The target was a PilZ domain from Chthonomonas.

Target sequence: MGKSRSTPTCFVERRASARLKLTFPVEIAFRETEDWTVTNGVEIGAGGLRFLYPHEIAPTTSMKVRFILPTPSGNASFQFRATVLRCQQLLTLTDTLFEIAAKFDISSIEEALRLEQTLIYQLTTTQ

Starting minibinder: SILERYRGQFLDLLARTPNDRRSRRIALAAIQVQIRRDEGMTRAEQRRLLRENPDEFYRWVDEAQ

Predicted starting complex, target first:
Amino acid sequence: MGKSRSTPTCFVERRASARLKLTFPVEIAFRETEDWTVTNGVEIGAGGLRFLYPHEIAPTTSMKVRFILPTPSGNASFQFRATVLRCQQLLTLTDTLFEIAAKFDISSIEEALRLEQTLIYQLTTTQ
Amino acid sequence: SILERYRGQFLDLLARTPNDRRSRRIALAAIQVQIRRDEGMTRAEQRRLLRENPDEFYRWVDEAQ
């Protein structure tokens, strides 16, 4: 069985934002505390990311995420609030891990554009 | 081997990962997710790949120390 996915029922699929199946360090924090936990993202797009976490995180949970992506002028840092959409347990060699899908809650058009431009750059340089 | 195509990417990721066992194992799991998706594997196929190559992943983790 090859890769196969049903088209989403969402009617606004006309222009897909840049999406990367990329492994990269991600830091998350659940409250307004400064207790950042380092983990790994496995996919990122303009609207959100998927990352690994050693515990379940309930859908609708709010958190902060931050990460660094390379650009032509150096590393770009991003920090957003995000909301968990889904949590799915993964098969791993030794550890119980969960894959968390989360959407970014971005209110700044400038930050949204900056993220999108960085993702487009990543797509053109990871061929 | 399929796994060899991802070794360089894994080592680059480990260089950017905190140097503790848990963080490095999560990074390895992230590469496994990427392999599954890039190669279009089912979960059963990936479990078989992992069973058939148990030393490969442990060797990568050890090399990163």
């Amino acid at each position: 069985m090859g890769k196969s996915r049903s088209t989403p029922t969402c009617f606004v699929e006309r222009r897909a934002s840049a999406r990367l199946k990329l492994t990269f360090p991600v830091e998350i924090a659940f409250r307004e505390t400064e207790d950042w936990t380092v983990t790994n993202g496995v996919e990122i797009g303009a609207g959100g990311l998927r990352f690994l976490y050693p515990h379940e995180i309930a859908p609708t949970t709010s958190m902060k995420v931050r990460f660094i992506l390379p650009t032509p002028s150096g590393n770009a840092s991003f920090q957003f609030r995000a909301t968990v959409l889904r949590c799915q347990q993964l098969l791993t060699l030794t550890d119980t891990l969960f894959e968390i899908a989360a959407k970014f809650d971005i209110s700044s058009i400038e930050e949204a554009l900056r993220l999108e431009q960085t993702l487009i750059y990543q797509l053109t340089t990871t061929q | 081997s399929i796994l060899e195509r991802y070794r360089g990417q894994f080592l680059d990721l480990l260089a950017r990962t905190p140097n503790d066992r848990r963080s490095r194992r999560i990074a390895l799991a992230a590469i496994q997710v990427q392999i599954r998706r890039d190669e279009g594997m089912t979960r059963a196929e990936q479990r078989r790949l992992l069973r058939e190559n148990p030393d490969e992943f442990y060797r990568w983790v050890d090399e990163a120390q």

All structures, and all judgments of whether a change strengthened, weakened or preserved binding, were computed rather than measured.

## Step 1: positions 32 and 58

The starting binder received two replacements, Gln32 to Glu in helix 2 and Tyr58 to Leu in helix 3. Predicted affinity rose, and this became the best design so far. Neither original residue had a steady contact with the target. Glu32 now grazed the target's loop at Thr92 and Leu93, while Leu58 still had no steady partner. The new contact may have helped, but the effects of the two replacements could not be separated.

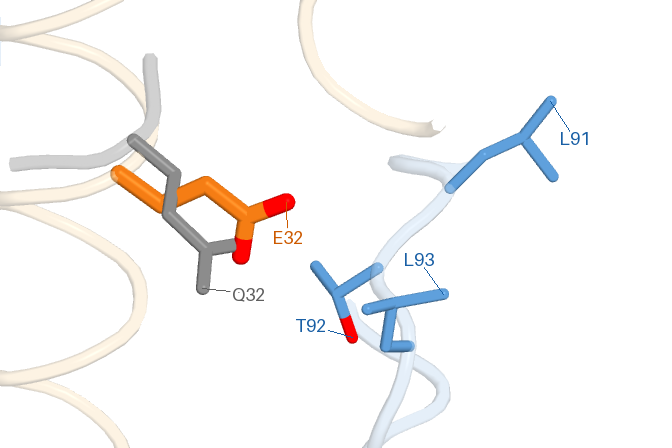
Gln32 to Glu, with the old side chain in gray, the new one in orange, and target residues Leu91, Thr92 and Leu93 in blue. In every panel, a dashed line is a polar contact in that particular model; only those that persist from model to model count as bonds in the text.

## Step 2: position 26

In helix 2, the binder's Ile26 was changed to Glu. Predicted binding was far weaker than for the best design so far, and the replacement was dropped. Isoleucine had rested against the target's strand residues Thr39 and Asn40, whereas the variant could not be placed reliably. Burying a carboxylate where a hydrocarbon had been was probably costly, since charged groups resist losing their water.

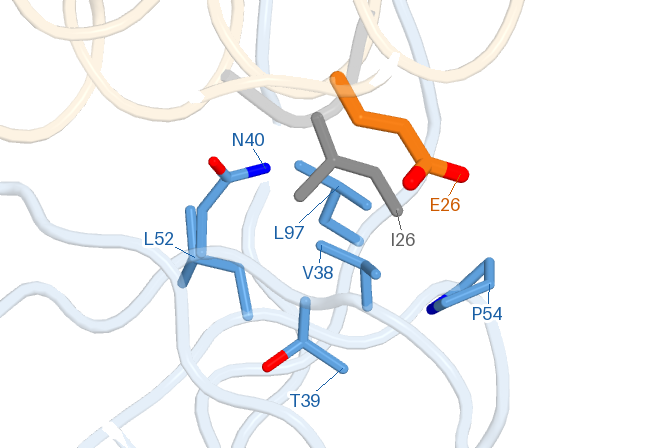
Ile26 to Glu, with target residues including Thr39, Asn40, Leu52 and Leu97.

## Step 3: position 26

The same binder position was changed from Ile26 to Gly. Predicted affinity fell sharply, so isoleucine stayed. No dependable bound arrangement emerged. Glycine lacks a side chain to lay against the target's Thr39 and Asn40, and it also makes helices more flexible. Either effect could have contributed.

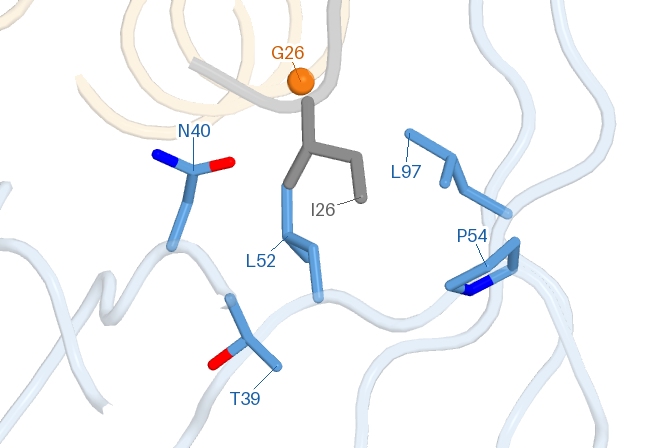
Ile26 to Gly, near the target's Thr39, Asn40, Leu52, Pro54 and Leu97.

## Step 4: position 57

Changing the binder's Phe57 to Leu in helix 3 was expected to reduce affinity, and it was not kept. The aromatic ring had lain against Leu93 and Thr94 in the target's loop, but leucine made no lasting contact. Both side chains are hydrophobic, so the reach and broad face of the ring seemed to matter.

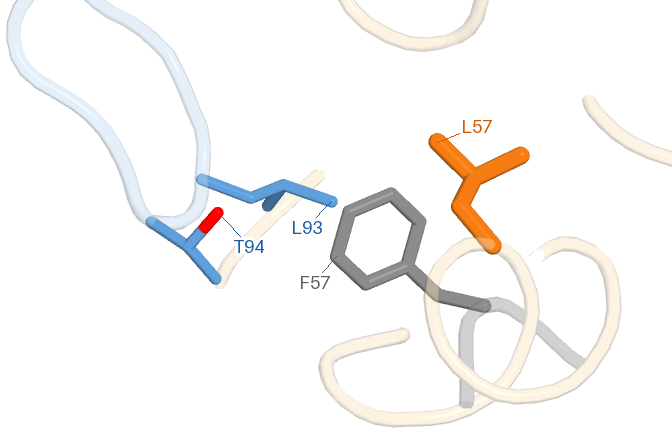
Phe57 to Leu, beside target residues Leu93 and Thr94.

## Step 5: positions 13 and 37

This step combined Leu13 to Phe in the binder's helix 1 with Arg37 to Asp in helix 2. The pair was disfavored by the calculation and discarded. Leu13 had nestled among the target's Thr23, Phe24, Pro25 and Asn40. Arg37 had formed salt bridges with the target's Glu43 and Glu99 and a hydrogen bond to its Val42 backbone, despite the like charge of target Arg50 nearby.

The variant's position on the target was uncertain. Aspartate could have been repelled by the glutamates, and phenylalanine could have crowded the site that leucine occupied, but neither was tested alone.

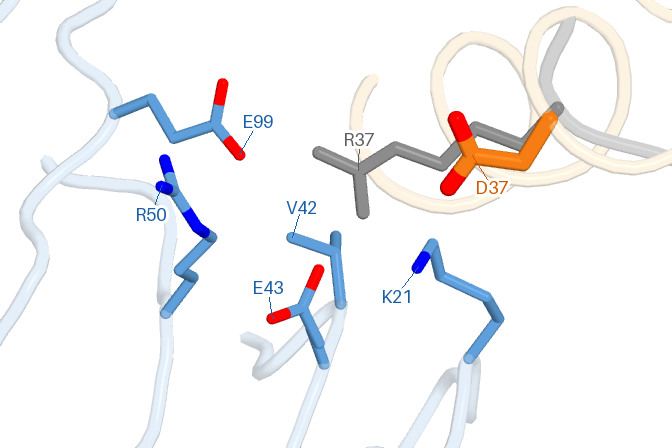
Arg37 to Asp, with the variant laid onto the earlier design's pose beside the target's Lys21, Val42, Glu43, Arg50 and Glu99.

## Step 6: positions 29 and 50

The binder replacements were Ala29 to Phe in helix 2 and Leu50 to Gln in helix 3. Predicted affinity was much lower, and neither was retained. Ala29 had lightly touched the target's Leu52 and Leu97, and Leu50 had leaned on target Leu93. With no reliable model of the new complex, the cause remained open: a large ring may not have fitted at position 29, or a polar amide may have spoiled the hydrophobic contact at position 50.

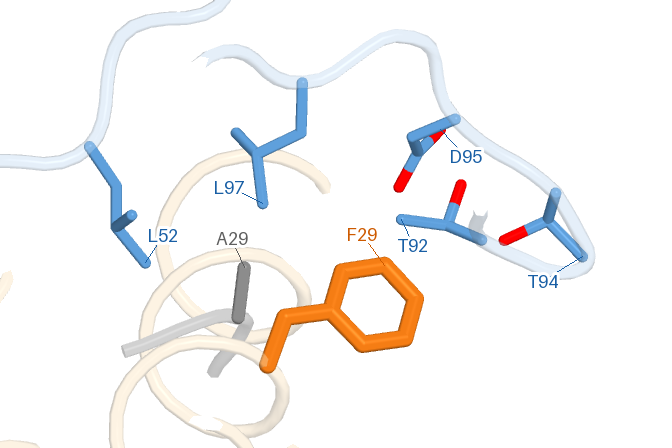
Ala29 to Phe, with target residues Leu52, Thr92, Thr94, Asp95 and Leu97.

## Step 7: positions 18 and 25

Pro18 to Ile, in the loop after the binder's first helix, was paired with Arg25 to Tyr in helix 2. The calculation strongly disfavored them, leaving the best design so far unchanged. Pro18 had sat against the target's Val38, and Arg25 had made a salt bridge with target Asp95. The variant found no convincing placement. Losing proline's restraint on the loop, the charge pair, or both could have been responsible.

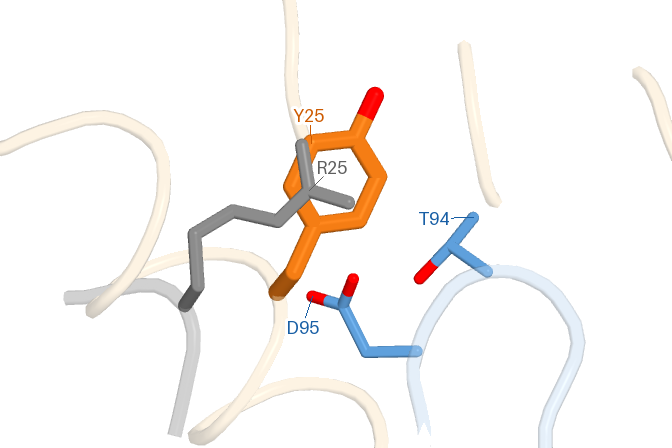
Arg25 to Tyr, beside the target's Thr94 and Asp95.

## Step 8: position 26

Next came Ile26 to Asp in the binder's helix 2. Predicted affinity fell steeply, and the replacement was set aside. The contacts with target Thr39 and Asn40 gave way to an ill-defined complex. Since uncharged glycine had also fared badly, charge alone could not explain the results here. The more likely common cause was loss of isoleucine's hydrophobic bulk.

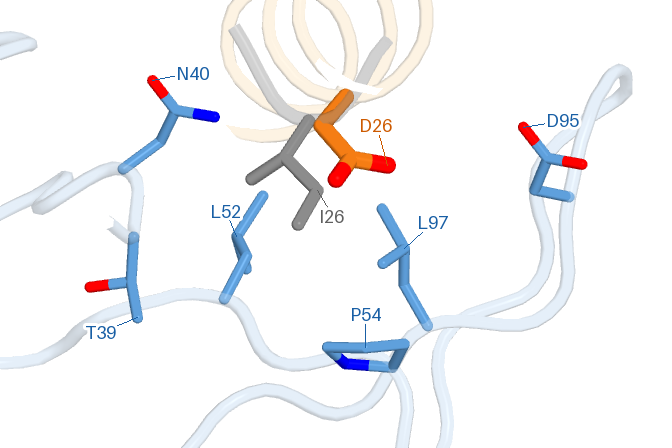
Ile26 to Asp, with target residues including Thr39, Asn40, Leu52 and Asp95.

## Step 9: positions 27 and 34

The binder's helix 2 received Ala27 to Asn and Gln34 to Thr. Predicted affinity was about the same, and the pair was not adopted. Ala27 had brushed the target's Asn40, and Gln34 had hydrogen-bonded to target Thr23. In the variant the binder shifted, bringing Thr34 against the target's Leu22 and Asn27 just within reach of it.

Helix 1 changed partners too. Binder Leu13 left the target's Thr23 and Pro25 for Leu22, while binder Arg16 left Pro25 for the target's like-charged Arg19. The new contacts apparently made up for the old ones without improving on them.

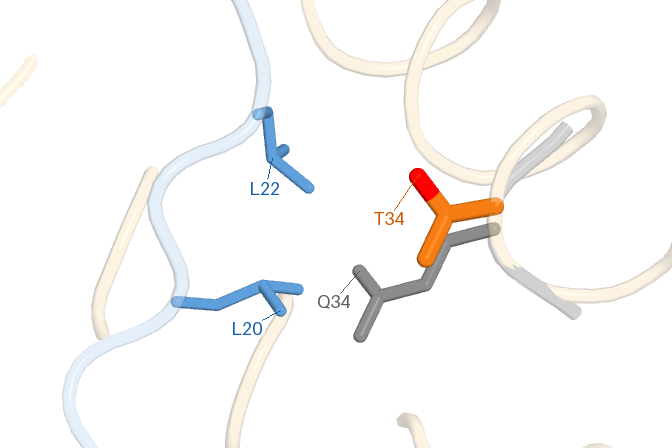
Gln34 to Thr, with the old binder laid onto the new pose near target residues Leu20 and Leu22.

## Step 10: position 29

The single replacement Ala29 to Thr, in the binder's helix 2, was expected to reduce affinity greatly and was dropped. Alanine had only skimmed the target's Leu52 and Leu97, yet with threonine the binder had no well-defined placement. As with phenylalanine, lack of room was a plausible cause. Threonine's branched side chain is also less suited to a helix.

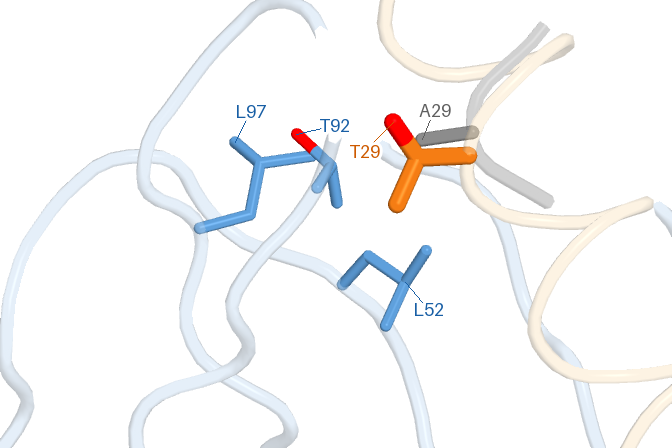
Ala29 to Thr, near the target's Leu52, Thr92 and Leu97.

## Step 11: position 25

In helix 2, the binder's Arg25 was changed to Leu. Predicted binding was weaker, so arginine remained. The salt bridge to Asp95 in the target's loop disappeared, and leucine found no steady contact in exchange. This suggested that a long, positive side chain was useful here, consistent with the earlier variant containing tyrosine.

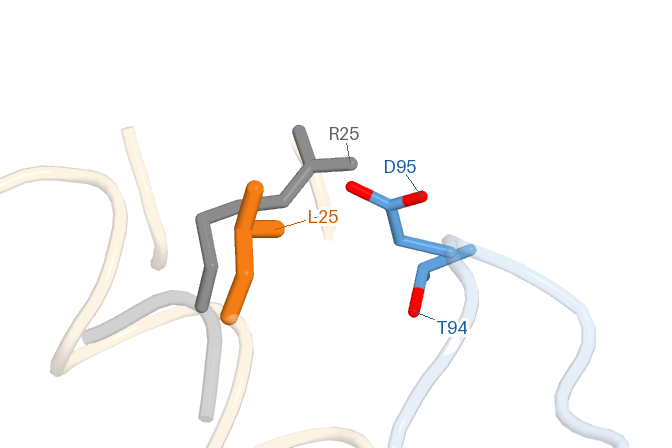
Arg25 to Leu, with target residues Thr94 and Asp95.

## Step 12: position 32

This step changed Glu32 to Ile in the binder's helix 2. Predicted affinity was far lower, and glutamate was kept. Glu32 had made only glancing contact with the target's Thr92 and Leu93, and the variant could not be positioned with confidence. Such light contacts did not explain so large a loss, although a flexible, polar side chain may have suited the loop's edge better.

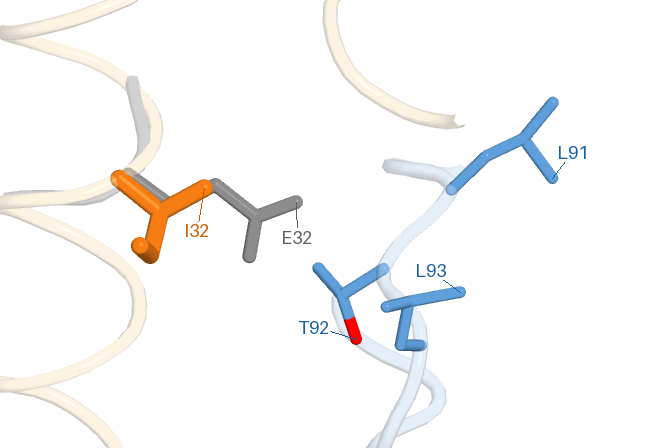
Glu32 to Ile, with the variant laid onto the earlier design's pose beside target residues Leu91, Thr92 and Leu93.

## Step 13: position 54

In helix 3, the binder's Pro54 was changed to Ala. Predicted binding was stronger, and the replacement joined Glu32 and Leu58 in the best design so far. Proline had made no steady target contact, whereas alanine just reached the target's Leu93. Binder Leu50 also gained contacts with target Leu91 and Thr92. Proline restricts the backbone and lacks an amide hydrogen, so removing it may have let helix 3 settle more closely against the target.

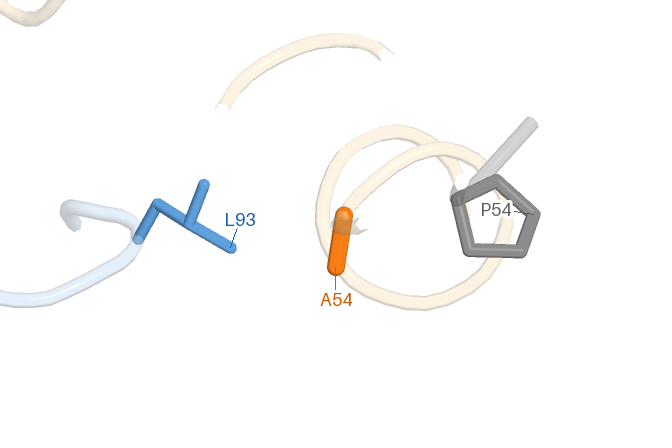
Pro54 to Ala, beside the target's Leu93.

## Step 14: position 32

The updated binder received Glu32 to Ala in helix 2. This was heavily disfavored by the calculation and was not carried forward. In the best design so far, Glu32 now made a hydrogen bond to the backbone of target Leu93. Alanine had no lasting contact, and a new one between binder Ala30 and target Thr23 evidently did not compensate. Neither an alanine nor an isoleucine side chain can accept a hydrogen bond, which may explain both results.

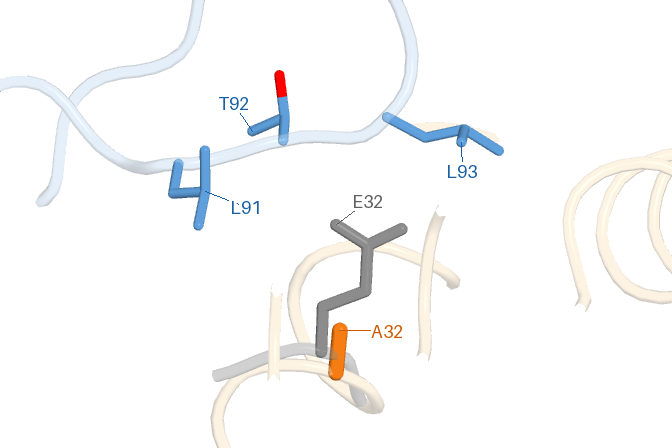
Glu32 to Ala, near target residues Leu91, Thr92 and Leu93.

## Step 15: position 14

Next came Leu14 to Ala in the binder's helix 1. Predicted affinity rose substantially, making this the best design so far. Neither side chain had a steady contact with the target. Elsewhere, binder Ala29 and Glu32 settled against target Thr92, while binder Leu50 lost its contacts with target Leu91, Thr92 and Leu93. These changes did not clearly account for the gain, which may have come indirectly from how the binder's helices fitted together.

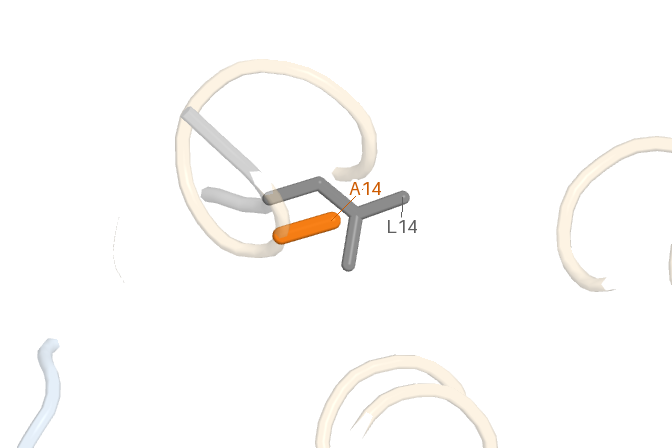
Leu14 to Ala, with no target residue close enough to be drawn.

## Step 16: positions 16 and 26

The binder replacements were Arg16 to Tyr in helix 1 and Ile26 to Gln in helix 2. Predicted affinity fell, and both were discarded. Tyrosine preserved arginine's contact with target Pro25. Ile26 had lightly touched the target's Thr39, Asn40 and Leu52, whereas Gln26 made a backbone hydrogen bond to Asn40 and rested on target Leu97. Binder Leu50 regained the target's Thr92 and Leu93, but binder Glu32 lost its packing against Thr92.

The result fitted a preference for a hydrophobic side chain at position 26, despite the new hydrogen bond, though tyrosine could also have contributed.

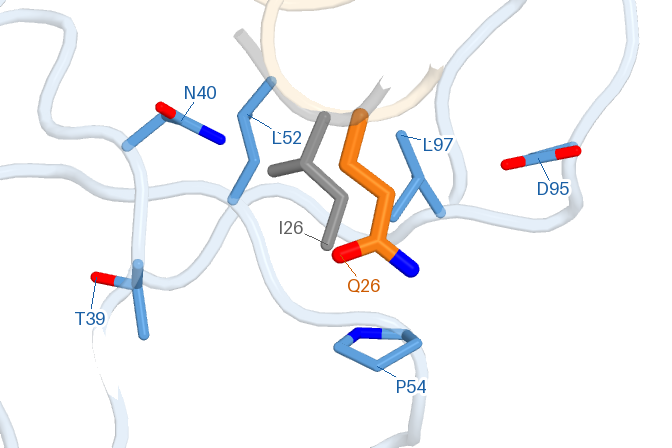
Ile26 to Gln, with target residues including Thr39, Asn40, Leu52 and Leu97.

## Step 17: positions 28 and 37

Leu28 to Tyr and Arg37 to Asp were made together in the binder's helix 2. Predicted binding was much weaker, and neither was kept. Leu28 had grazed target Leu93, and tyrosine stayed similarly peripheral at Leu93 and Thr94. Arg37 had lain against the target's Lys21, hydrogen-bonded to its Val42 backbone and paired with its Glu43 and Glu99. Aspartate merely brushed target Lys21 and Arg50.

Binder Arg16 gained a hydrogen bond to the target's Ile68 backbone, and binder Ile26 sat more firmly on target Thr39 and Asn40. However, binder Leu13, Arg25 and Ala54 lost their packing against target Asn40, Thr94 and Leu93, respectively. Charge reversal was the likeliest cause of the weaker prediction, although Asp37 was never tested alone.

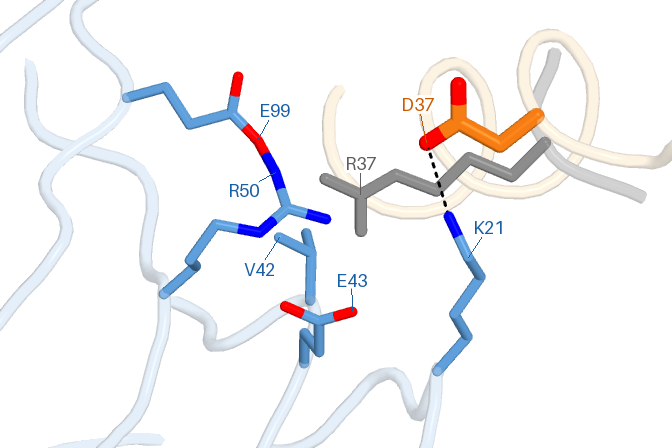
Arg37 to Asp, among the target's Lys21, Val42, Glu43, Arg50 and Glu99.

## The final design

The best design overall came from step 15 and carried Leu14 to Ala, Gln32 to Glu, Pro54 to Ala and Tyr58 to Leu. Its predicted affinity was far higher than that of the starting binder, and its interface was modelled with confidence.

Final sequence: SILERYRGQFLDLAARTPNDRRSRRIALAAIEVQIRRDEGMTRAEQRRLLRENADEFLRWVDEAQ

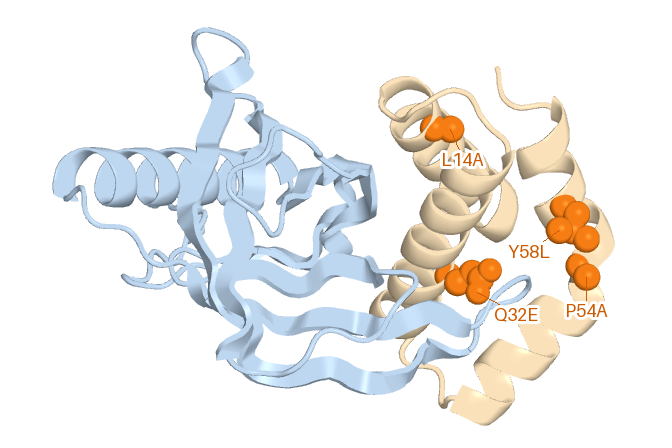
The whole final complex, with the target in pale blue, the binder in pale orange, and side chains that differ from the start as orange spheres.

## What this target wants from a binder

Along the target's strands, the predictions favored largely hydrophobic side chains. In the final model, binder Leu13 covered target Thr23, Phe24, Pro25 and Asn40, with Arg16 and Thr17 of the binder joining it on Pro25, and Ile31 and Gln34 on Thr23. Binder Pro18 met target Val38, and binder Val33 met target Val42 and Leu90. Isoleucine was preferred at binder position 26, even though its contacts were light.

At the target's loop from Thr92 to Asp95, the predictions favored a close fit with specific polar partners: a small Ala29 against Thr92, a hydrogen-bond acceptor such as Glu32 for the Leu93 backbone, and a positive Arg25 for Asp95. The binder's nonpolar Ala54, Phe57 and Leu58 gathered around target Leu93. The target's acidic Glu43 and Glu99 appeared to call for a long, positive side chain at binder position 37. Away from the interface, alanine was strongly favored over leucine at position 14.

The predictions argued against glycine or acidic residues at binder position 26, larger residues at 29, nonpolar residues at 32, and leucine at 25 or 57. Aspartate at 37 was also disfavored, on the less certain evidence of paired replacements.